A binder for this site on pyridoxamine 5'-phosphate oxidase from Geodermatophilaceae has to deal with several kinds of chemistry at once. Greasy leucines and prolines lie among small polar side chains, backbone groups and charges of both signs. Burying the greasy parts is generally favorable, but any polar group buried along with them gives up water and needs a new partner.

The target sequence: MPTTDPDRRHEALVREDCLRLLATTAIGRLAYTQAALPVVRPVSFSLDGDEVLIPATPGSPLLGAVRGSVVAFEADAYDAIARTGWTVTVIGPSRVLGGLPRPDLCLIAVHQGLVRGWRTCAPPLG

The starting binder, a nanobody of 124 residues: QVQLVESGGSLVQPGGSLRLSCAASGRTISNYNMGWFRQAPGKEREFVAAIRFVGDETNYADSAKGRFTLSRDNTKNTVYLQMNSLKPDDTAVYYCAAQRKFWEDWGPEYFDYWGQGTQVTVSS

Co-folded model of the target and the binder:
């Protein structure tokens, strides 16, 4: 979990709260295996139905690595002054989509299979 | 599947005002940039206004600036287009549309979901 601050409480989030938090941001991280190594890559994303959609460049090695695989997507926010924040991880199978209005883009679609998240709350005494 | 339903289109006199509403169902509009387009008979669908999924950032076509105001209410899952100082050239079918939040272009091809439209007629 995101903090080592002993004065903070961590609360598990239900799926609906996780998805609501993901709606407030547009940048996350995609985690996957490439050539037997873990890779973490910042990505733009959108939520659409039961999927996380991530634009990518055709021909990127990323596409071959994620196509048909289970991957993880994570997004977070942290307020360093209040020392509060949240993180959400989506784990699911991914597929690659084409047919976009721009031939220089395709989409990675990660199914919202497992959605986990938690938040760090402000201390009770302030 | 998001469904968008426009309402508020009417016949008004030049100089009048209308407020269009677009109620969304099936998905929450906080996940999308939302826009309004219009199409007059014999013309291509053209951009009117859009609002990003967060913040106050709105974009208006030159023909709408200063006269139209786009707003969203995420609690009602609805966007509004307040149209003031209406002109006969504003006569068109107005469409609500939703765009995935990673797009940075307001072309109609970048909007994935569309309403059925509501007719606005400005005439004396």
């Amino acid at each position: 979990m995101p903090t080592t601050d002993p004065d903070r409480r961590h609360e598990a989030l239900v799926r609906e709260d996780c998805l609501r938090l993901l709606a407030t941001t547009a940048i996350g991280r995609l985690a996957y295996t490439q050539a037997a190594l873990p890779v973490v890559r910042p990505v733009s994303f959108s939520l659409d139905g039961d999927e996380v959609l991530i634009p990518a460049t055709p021909g990127s090695p990323l596409l071959g690595a994620v196509r048909g695989s289970v991957v993880a997507f994570e997004a977070d926010a942290y307020d360093a002054i209040a020392r509060t924040g949240w993180t959400v991880t989506v784990i699911g199978p991914s597929r690659v989509l084409g047919g976009l209005p721009r031939p220089d883009l395709c989409l990675i679609a990660v199914h919202q299979g497992l959605v986990r998240g938690w938040r760090t709350c402000a201390p009770p005494l302030g | 599947q998001v469904q968008l339903v426009e309402s508020g289109g009417s016949l008004v006199q030049p100089g009048g005002s209308l407020r269009l509403s677009c109620a969304a169902s099936g998905r929450t509009i906080s996940n999308y940039n939302m826009g309004w387009f219009r199409q007059a008979p014999g013309k291509e669908r053209e951009f009117v206004a859009a609002i990003r999924f967060v913040g106050d950032e709105t974009n208006y076509a030159d023909s709408a600036k200063g006269r139209f105001t786009l707003s969203r209410d995420n609690t009602k899952n609805t966007v509004y287009l307040q149209m003031n100082s209406l002109k006969p050239d504003d006569t068109a079918v107005y469409y609500c549309a939703a765009q995935r939040k990673f797009w940075e272009d307001w072309g109609p091809e970048y909007f994935d979901y569309w309403g059925q439209g509501t007719q606005v007629t400005v005439s004396s």

Residues are numbered sequentially along each chain, not by an antibody numbering scheme. All structures here were computed, and every outcome is a prediction drawn from a modelled interface, with nothing measured. Each trial made one mutation in the working design, meaning the best design up to that point, and was compared with it.

In the starting model, the nanobody's CDR1 loop lay by target A23 and L47 to G49, and CDR2 rested on target T24 to A26. CDR3 reached across the strands bearing target S46, L53 and L107 to the loop around target P101.

## Trial 1: K101Q

With the CDR3 mutation K101Q, predicted affinity fell sharply. The lysine had packed against target F45 and S46 and hydrogen-bonded to the backbone of target L22, A23 and T25, while its own backbone bonded to S46. The glutamine variant could not be placed on the target with confidence. Backbone carbonyls are good partners for a lysine's ammonium group, and a shorter, neutral side chain probably could not serve them as well.

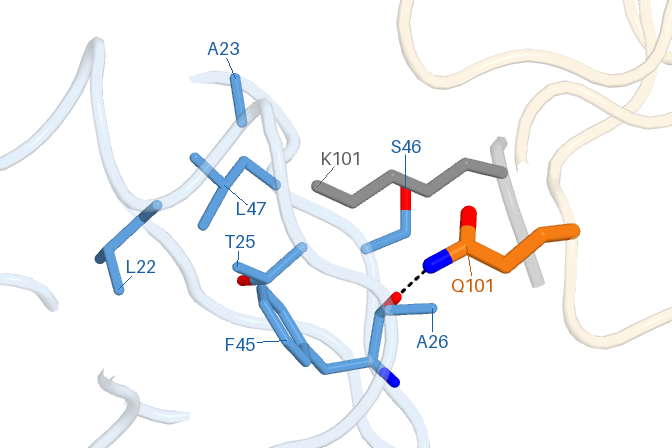
K101Q beside target L22, A23, T25, F45 and S46, with the old side chain in gray, the new one in orange and target residues in blue. Throughout, dashed lines are the polar contacts of just the one model drawn; the text goes by what most predictions agree on, which may be fewer bonds.

## Trial 2: Y110K

Y110K, also in CDR3, came out behind in the prediction. The tyrosine had lain against target P101 and R102. Lysine kept only the R102 contact and brought its positive charge close to the arginine's. Elsewhere, binder W103 picked up contact with R102, and binder Y113 lost its hydrogen bond to target D48. Charge repulsion and the loss of a ring against proline are both plausible causes.

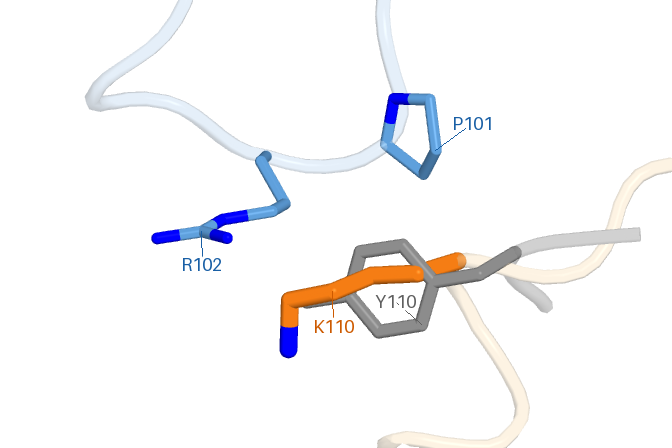
Y110K with target P101 and R102.

## Trial 3: E109A

Next door, E109A lowered predicted affinity. The glutamate had packed on target P101, whereas alanine made no lasting contact with the target. Binder W103 again touched target R102 without making up the difference. The glutamate had no salt bridge to lose, so its reach toward the proline may have been what counted.

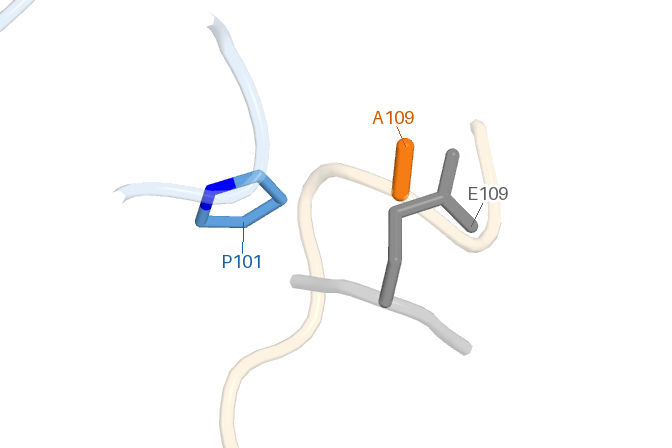
E109A with target P101.

## Trial 4: W103F

The CDR3 mutation W103F came out far behind in the prediction. Tryptophan had packed on target L105, and with phenylalanine the model found no reliable arrangement for the complex. That modest contact hardly explains so large a loss. The broader indole may have filled the space better or helped to shape CDR3.

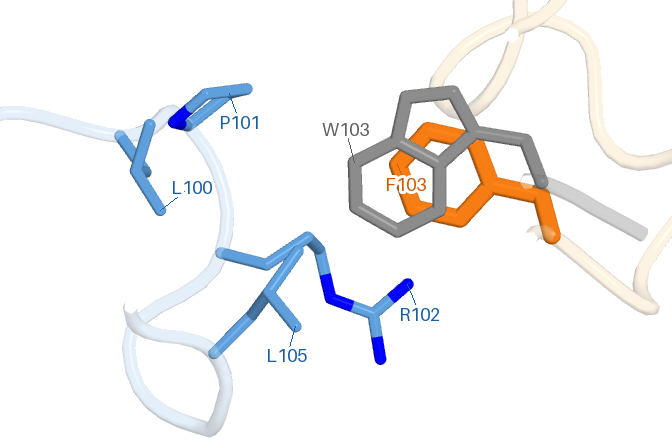
W103F near target L100, P101, R102 and L105.

## Trial 5: R27H

In CDR1, R27H left predicted affinity essentially unchanged. Arginine had formed a salt bridge with target D48 and packed on G49. Histidine instead packed on D48 and hydrogen-bonded to the backbone of G49. The new contacts apparently stood in for the old ones, so the salt bridge itself seemed replaceable. With no gain, the working design kept its arginine.

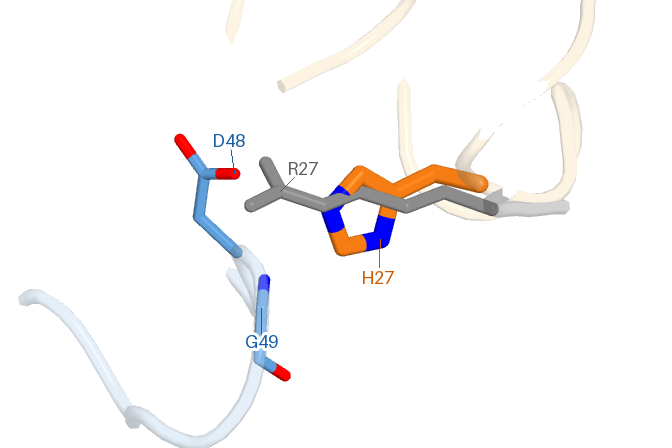
R27H with target D48 and G49.

## Trial 6: F102L

Predicted affinity dropped steeply when CDR3 took the mutation F102L. The phenylalanine had sat among target F45, S46, L53, P55 and L107, a largely hydrophobic patch, and the leucine variant had no dependable binding pose. Leucine is greasy too, which suggests that the patch needed the size and flat shape of the ring as well.

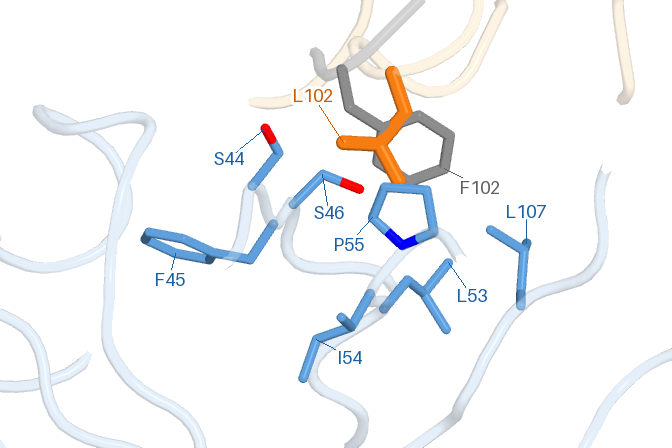
F102L among target F45, S46, L53, P55 and L107.

## Trial 7: K101G

K101G finished far behind the working design in the prediction. Glycine removed the side chain that had reached the backbone of target L22, A23 and T25, and the model could not settle on a complex. In principle glycine could still make the backbone bond to target S46, so that bond alone was probably not enough. Extra flexibility in the loop may have added to the cost.

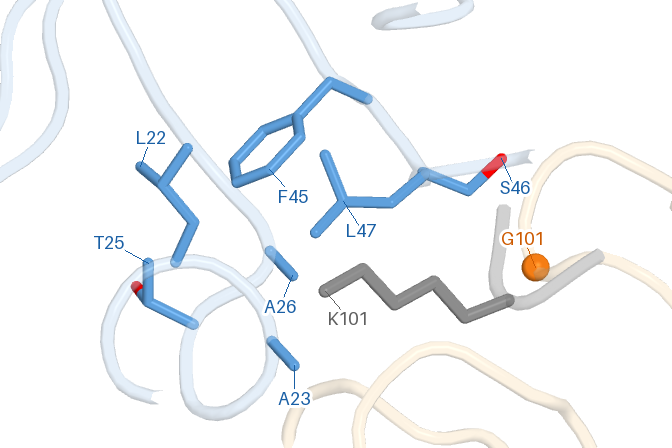
K101G near target L22, A23, T25, F45 and S46.

## Trial 8: Y32N

The CDR1 mutation Y32N brought a fall in predicted affinity. Tyrosine had hydrogen-bonded to target D48, while asparagine held no steady contact with the target. Binder N31 gained a bond to the backbone of target L47 and binder W103 touched target R102, but binder F102 lost its packing on target L53. Asparagine can donate hydrogen bonds, yet it was presumably too short to deliver one to D48.

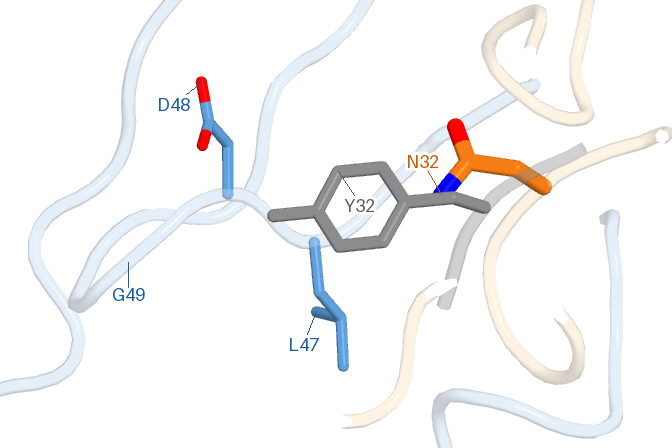
Y32N with target L47, D48 and G49.

## Trial 9: F102S

F102S cut predicted affinity severely. The ring that had covered target F45, L53, P55 and L107 gave way to a small polar group, and no trustworthy pose emerged. Taken with the leucine result, this pointed to a need for a large aromatic side chain on this patch.

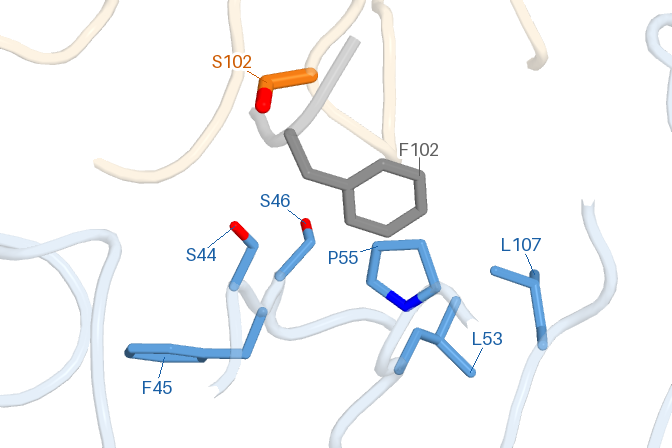
F102S, laid onto the earlier design's pose, among target F45, S46, L53, P55 and L107.

## Trial 10: Y32L

With Y32L, the nanobody came out far behind in the prediction. Leucine had no way to replace the tyrosine's hydrogen bond to target D48, and the position of the binder became uncertain. Both replacements at 32 lacked a long side chain with a polar tip. Leucine may have fared worse than asparagine because it offered only hydrocarbon near a carboxylate.

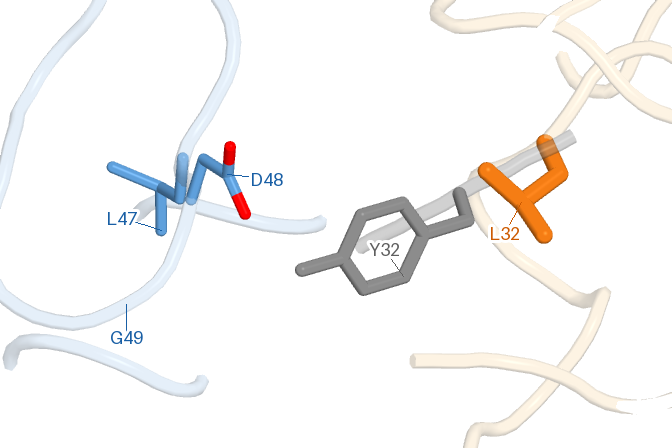
Y32L with target L47, D48 and G49.

## Trial 11: R100Y

R100Y, in CDR3, raised predicted affinity by a large margin. Arginine had packed on target S46 and L53 and made a salt bridge with D48. Tyrosine kept that packing, lay against D48 too, and replaced the salt bridge with a hydrogen bond. Binder N31 also gained a hydrogen bond from its backbone to target S46.

A rigid ring with a hydroxyl plausibly suited a spot bordered by both a leucine and an aspartate, and it would cost less to pull out of water than a charged group. The mutation was carried into the working design.

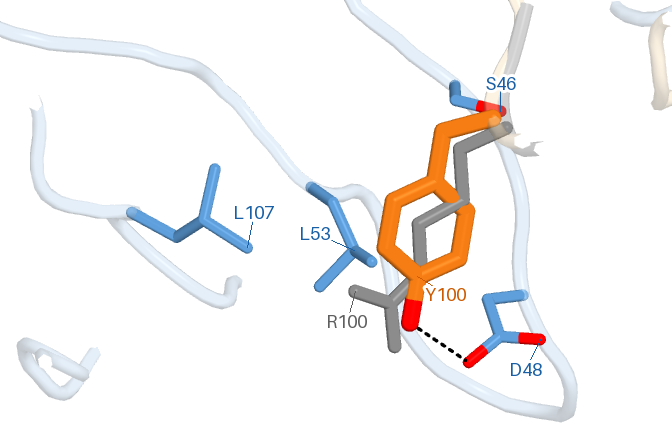
R100Y with target S46, D48, L53 and L107.

## Trial 12: F53T

Added to that design, the CDR2 mutation F53T came out ahead in the prediction. Phenylalanine had packed on target T24, T25 and A26, while threonine only grazed A23. Binder V54 gained contact with target T25 and binder W103 with target P101, although binder N31 lost its packing on target A23.

The contacts at 53 itself do not explain the gain. Perhaps removing a bulky ring from this rather polar edge let the other residues settle more closely. The working design now carried both R100Y and F53T.

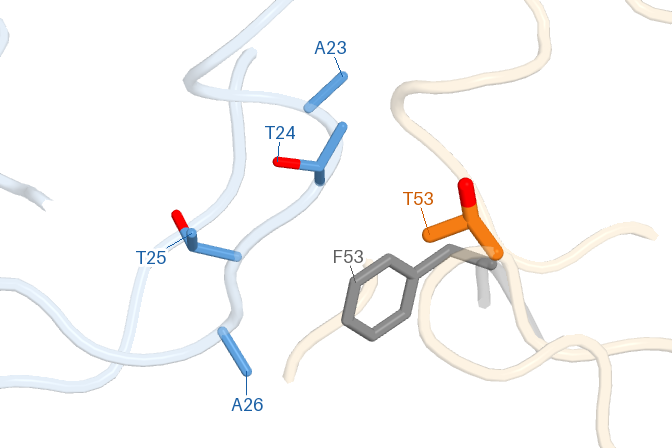
F53T with target A23, T24, T25 and A26.

## Trial 13: S30T

S30T, in CDR1, made no real difference to predicted affinity. Serine had only brushed target A23, and threonine did the same. The extra methyl group seemed to find nothing to bury at this fringe of the site, and the serine stayed.

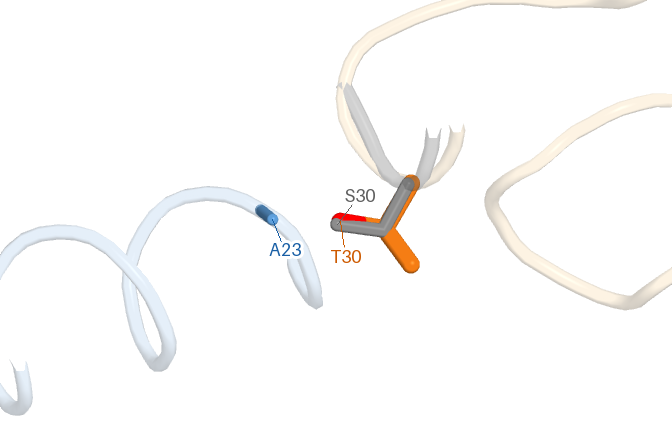
S30T with target A23.

## Trial 14: Y100T

Y100T sent predicted affinity far down. In the working design, the tyrosine packed on target S46, D48 and L53, though its hydrogen bond to D48 was no longer evident. With threonine, the model gave no convincing complex. A hydroxyl on a short side chain probably could not span the surface that tyrosine and arginine had both reached.

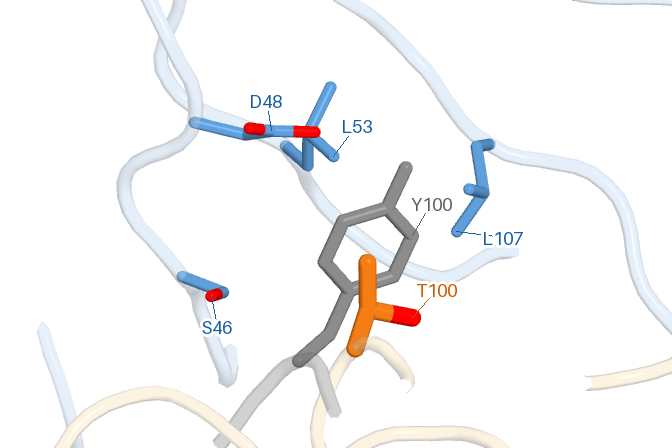
Y100T near target S46, D48, L53 and L107.

## Trial 15: Y100D

At the same position, Y100D also came out far behind in the prediction. The ring that had lain on target S46, D48 and L53 was gone, and the variant could not be docked reliably. Aspartate would put a negative charge near D48, but neutral threonine had lost heavily too, so lost reach and packing may be explanation enough.

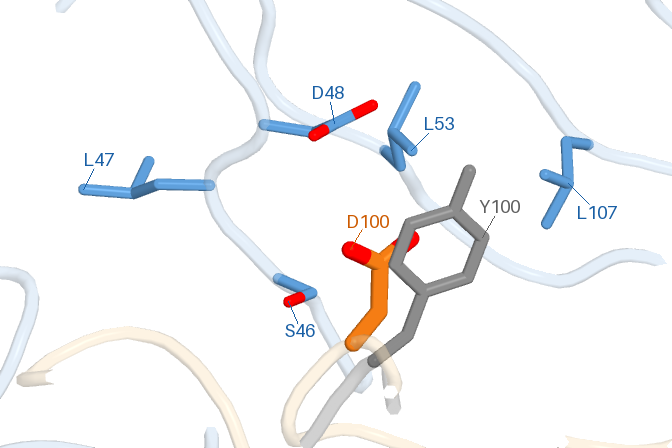
Y100D, laid onto the earlier design's pose, near target S46, D48 and L53.

## Trial 16: K101F

For K101F, the fall in predicted affinity was large. The lysine had been bonding to the backbone of target L22 and T25 and packing on F45 and S46. The phenylalanine variant yielded no credible pose. Its ring offered bulk but no hydrogen-bond donor, and along with glutamine and glycine it suggested that this spot needed lysine's slender chain and charged tip.

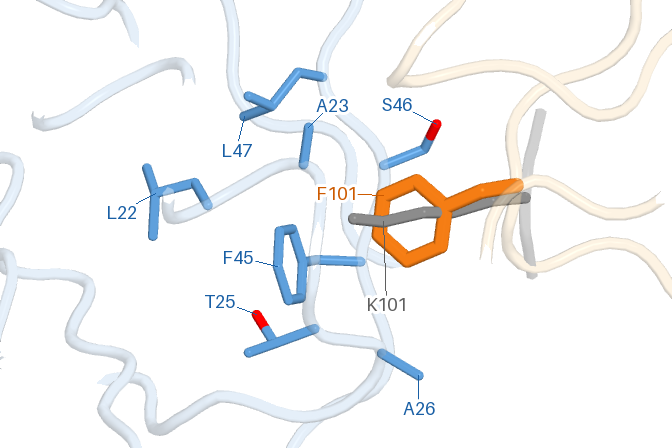
K101F, laid onto the earlier design's pose, near target L22, T25, F45 and S46.

## Trial 17: R27N

R27N ended far behind in the prediction. Arginine's salt bridge to target D48 and packing on G49 gave way to faint contact with L47, D48 and G49. New hydrogen bonds from the backbone of binder Q1 to D48, and from binder K101 to the backbone of target A23, did not compensate. Histidine had been tolerated here, albeit in the starting design, so the likely trouble was that asparagine engaged this turn too loosely.

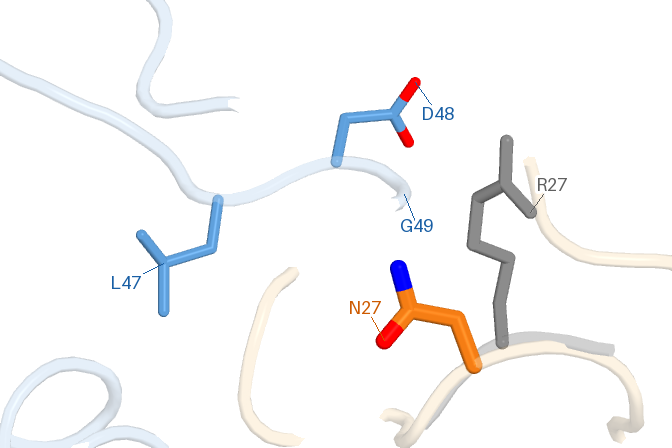
R27N with target L47, D48 and G49.

## The final design

The best design was the one from trial 12, carrying R100Y and F53T. Its predicted affinity was far above that of the starting nanobody, and its interface was modelled with confidence.

The final sequence: QVQLVESGGSLVQPGGSLRLSCAASGRTISNYNMGWFRQAPGKEREFVAAIRTVGDETNYADSAKGRFTLSRDNTKNTVYLQMNSLKPDDTAVYYCAAQYKFWEDWGPEYFDYWGQGTQVTVSS

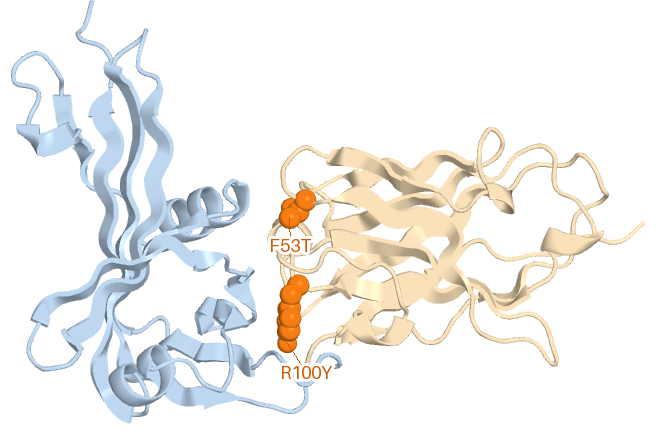
The whole final complex, with the target in pale blue, the binder in pale orange and the side chains that differ from the start as orange spheres.

## What this target wants

The predictions favor an interface carried by binder positions 100 to 103. They favor tyrosine at 100 across target S46, D48 and L53, and lysine at 101 reaching the backbone of target L22 and T25. Phenylalanine at 102 covers the patch formed by target F45, L53, P55 and L107, and tryptophan at 103 lies against target L100, P101 and L105. Every smaller side chain tried in this stretch lost heavily, as did a ring at 101.

Around target D48, the predictions favor side chains with enough reach to make firm polar contact: tyrosine at binder 32, and arginine or histidine at 27. Binder Y113 also bonded to D48 but was never varied. Salt bridges were not essential, since the one at 27 could be traded evenly and the one at 100 was replaced with a gain.

At the edges, the predictions favor keeping binder E109 and Y110 against target P101 and using threonine instead of phenylalanine at 53, while serine and threonine serve equally at 30. They argue against lysine at 110 beside target R102, short or purely greasy side chains facing target D48, and any trimming of the aromatic residues in CDR3.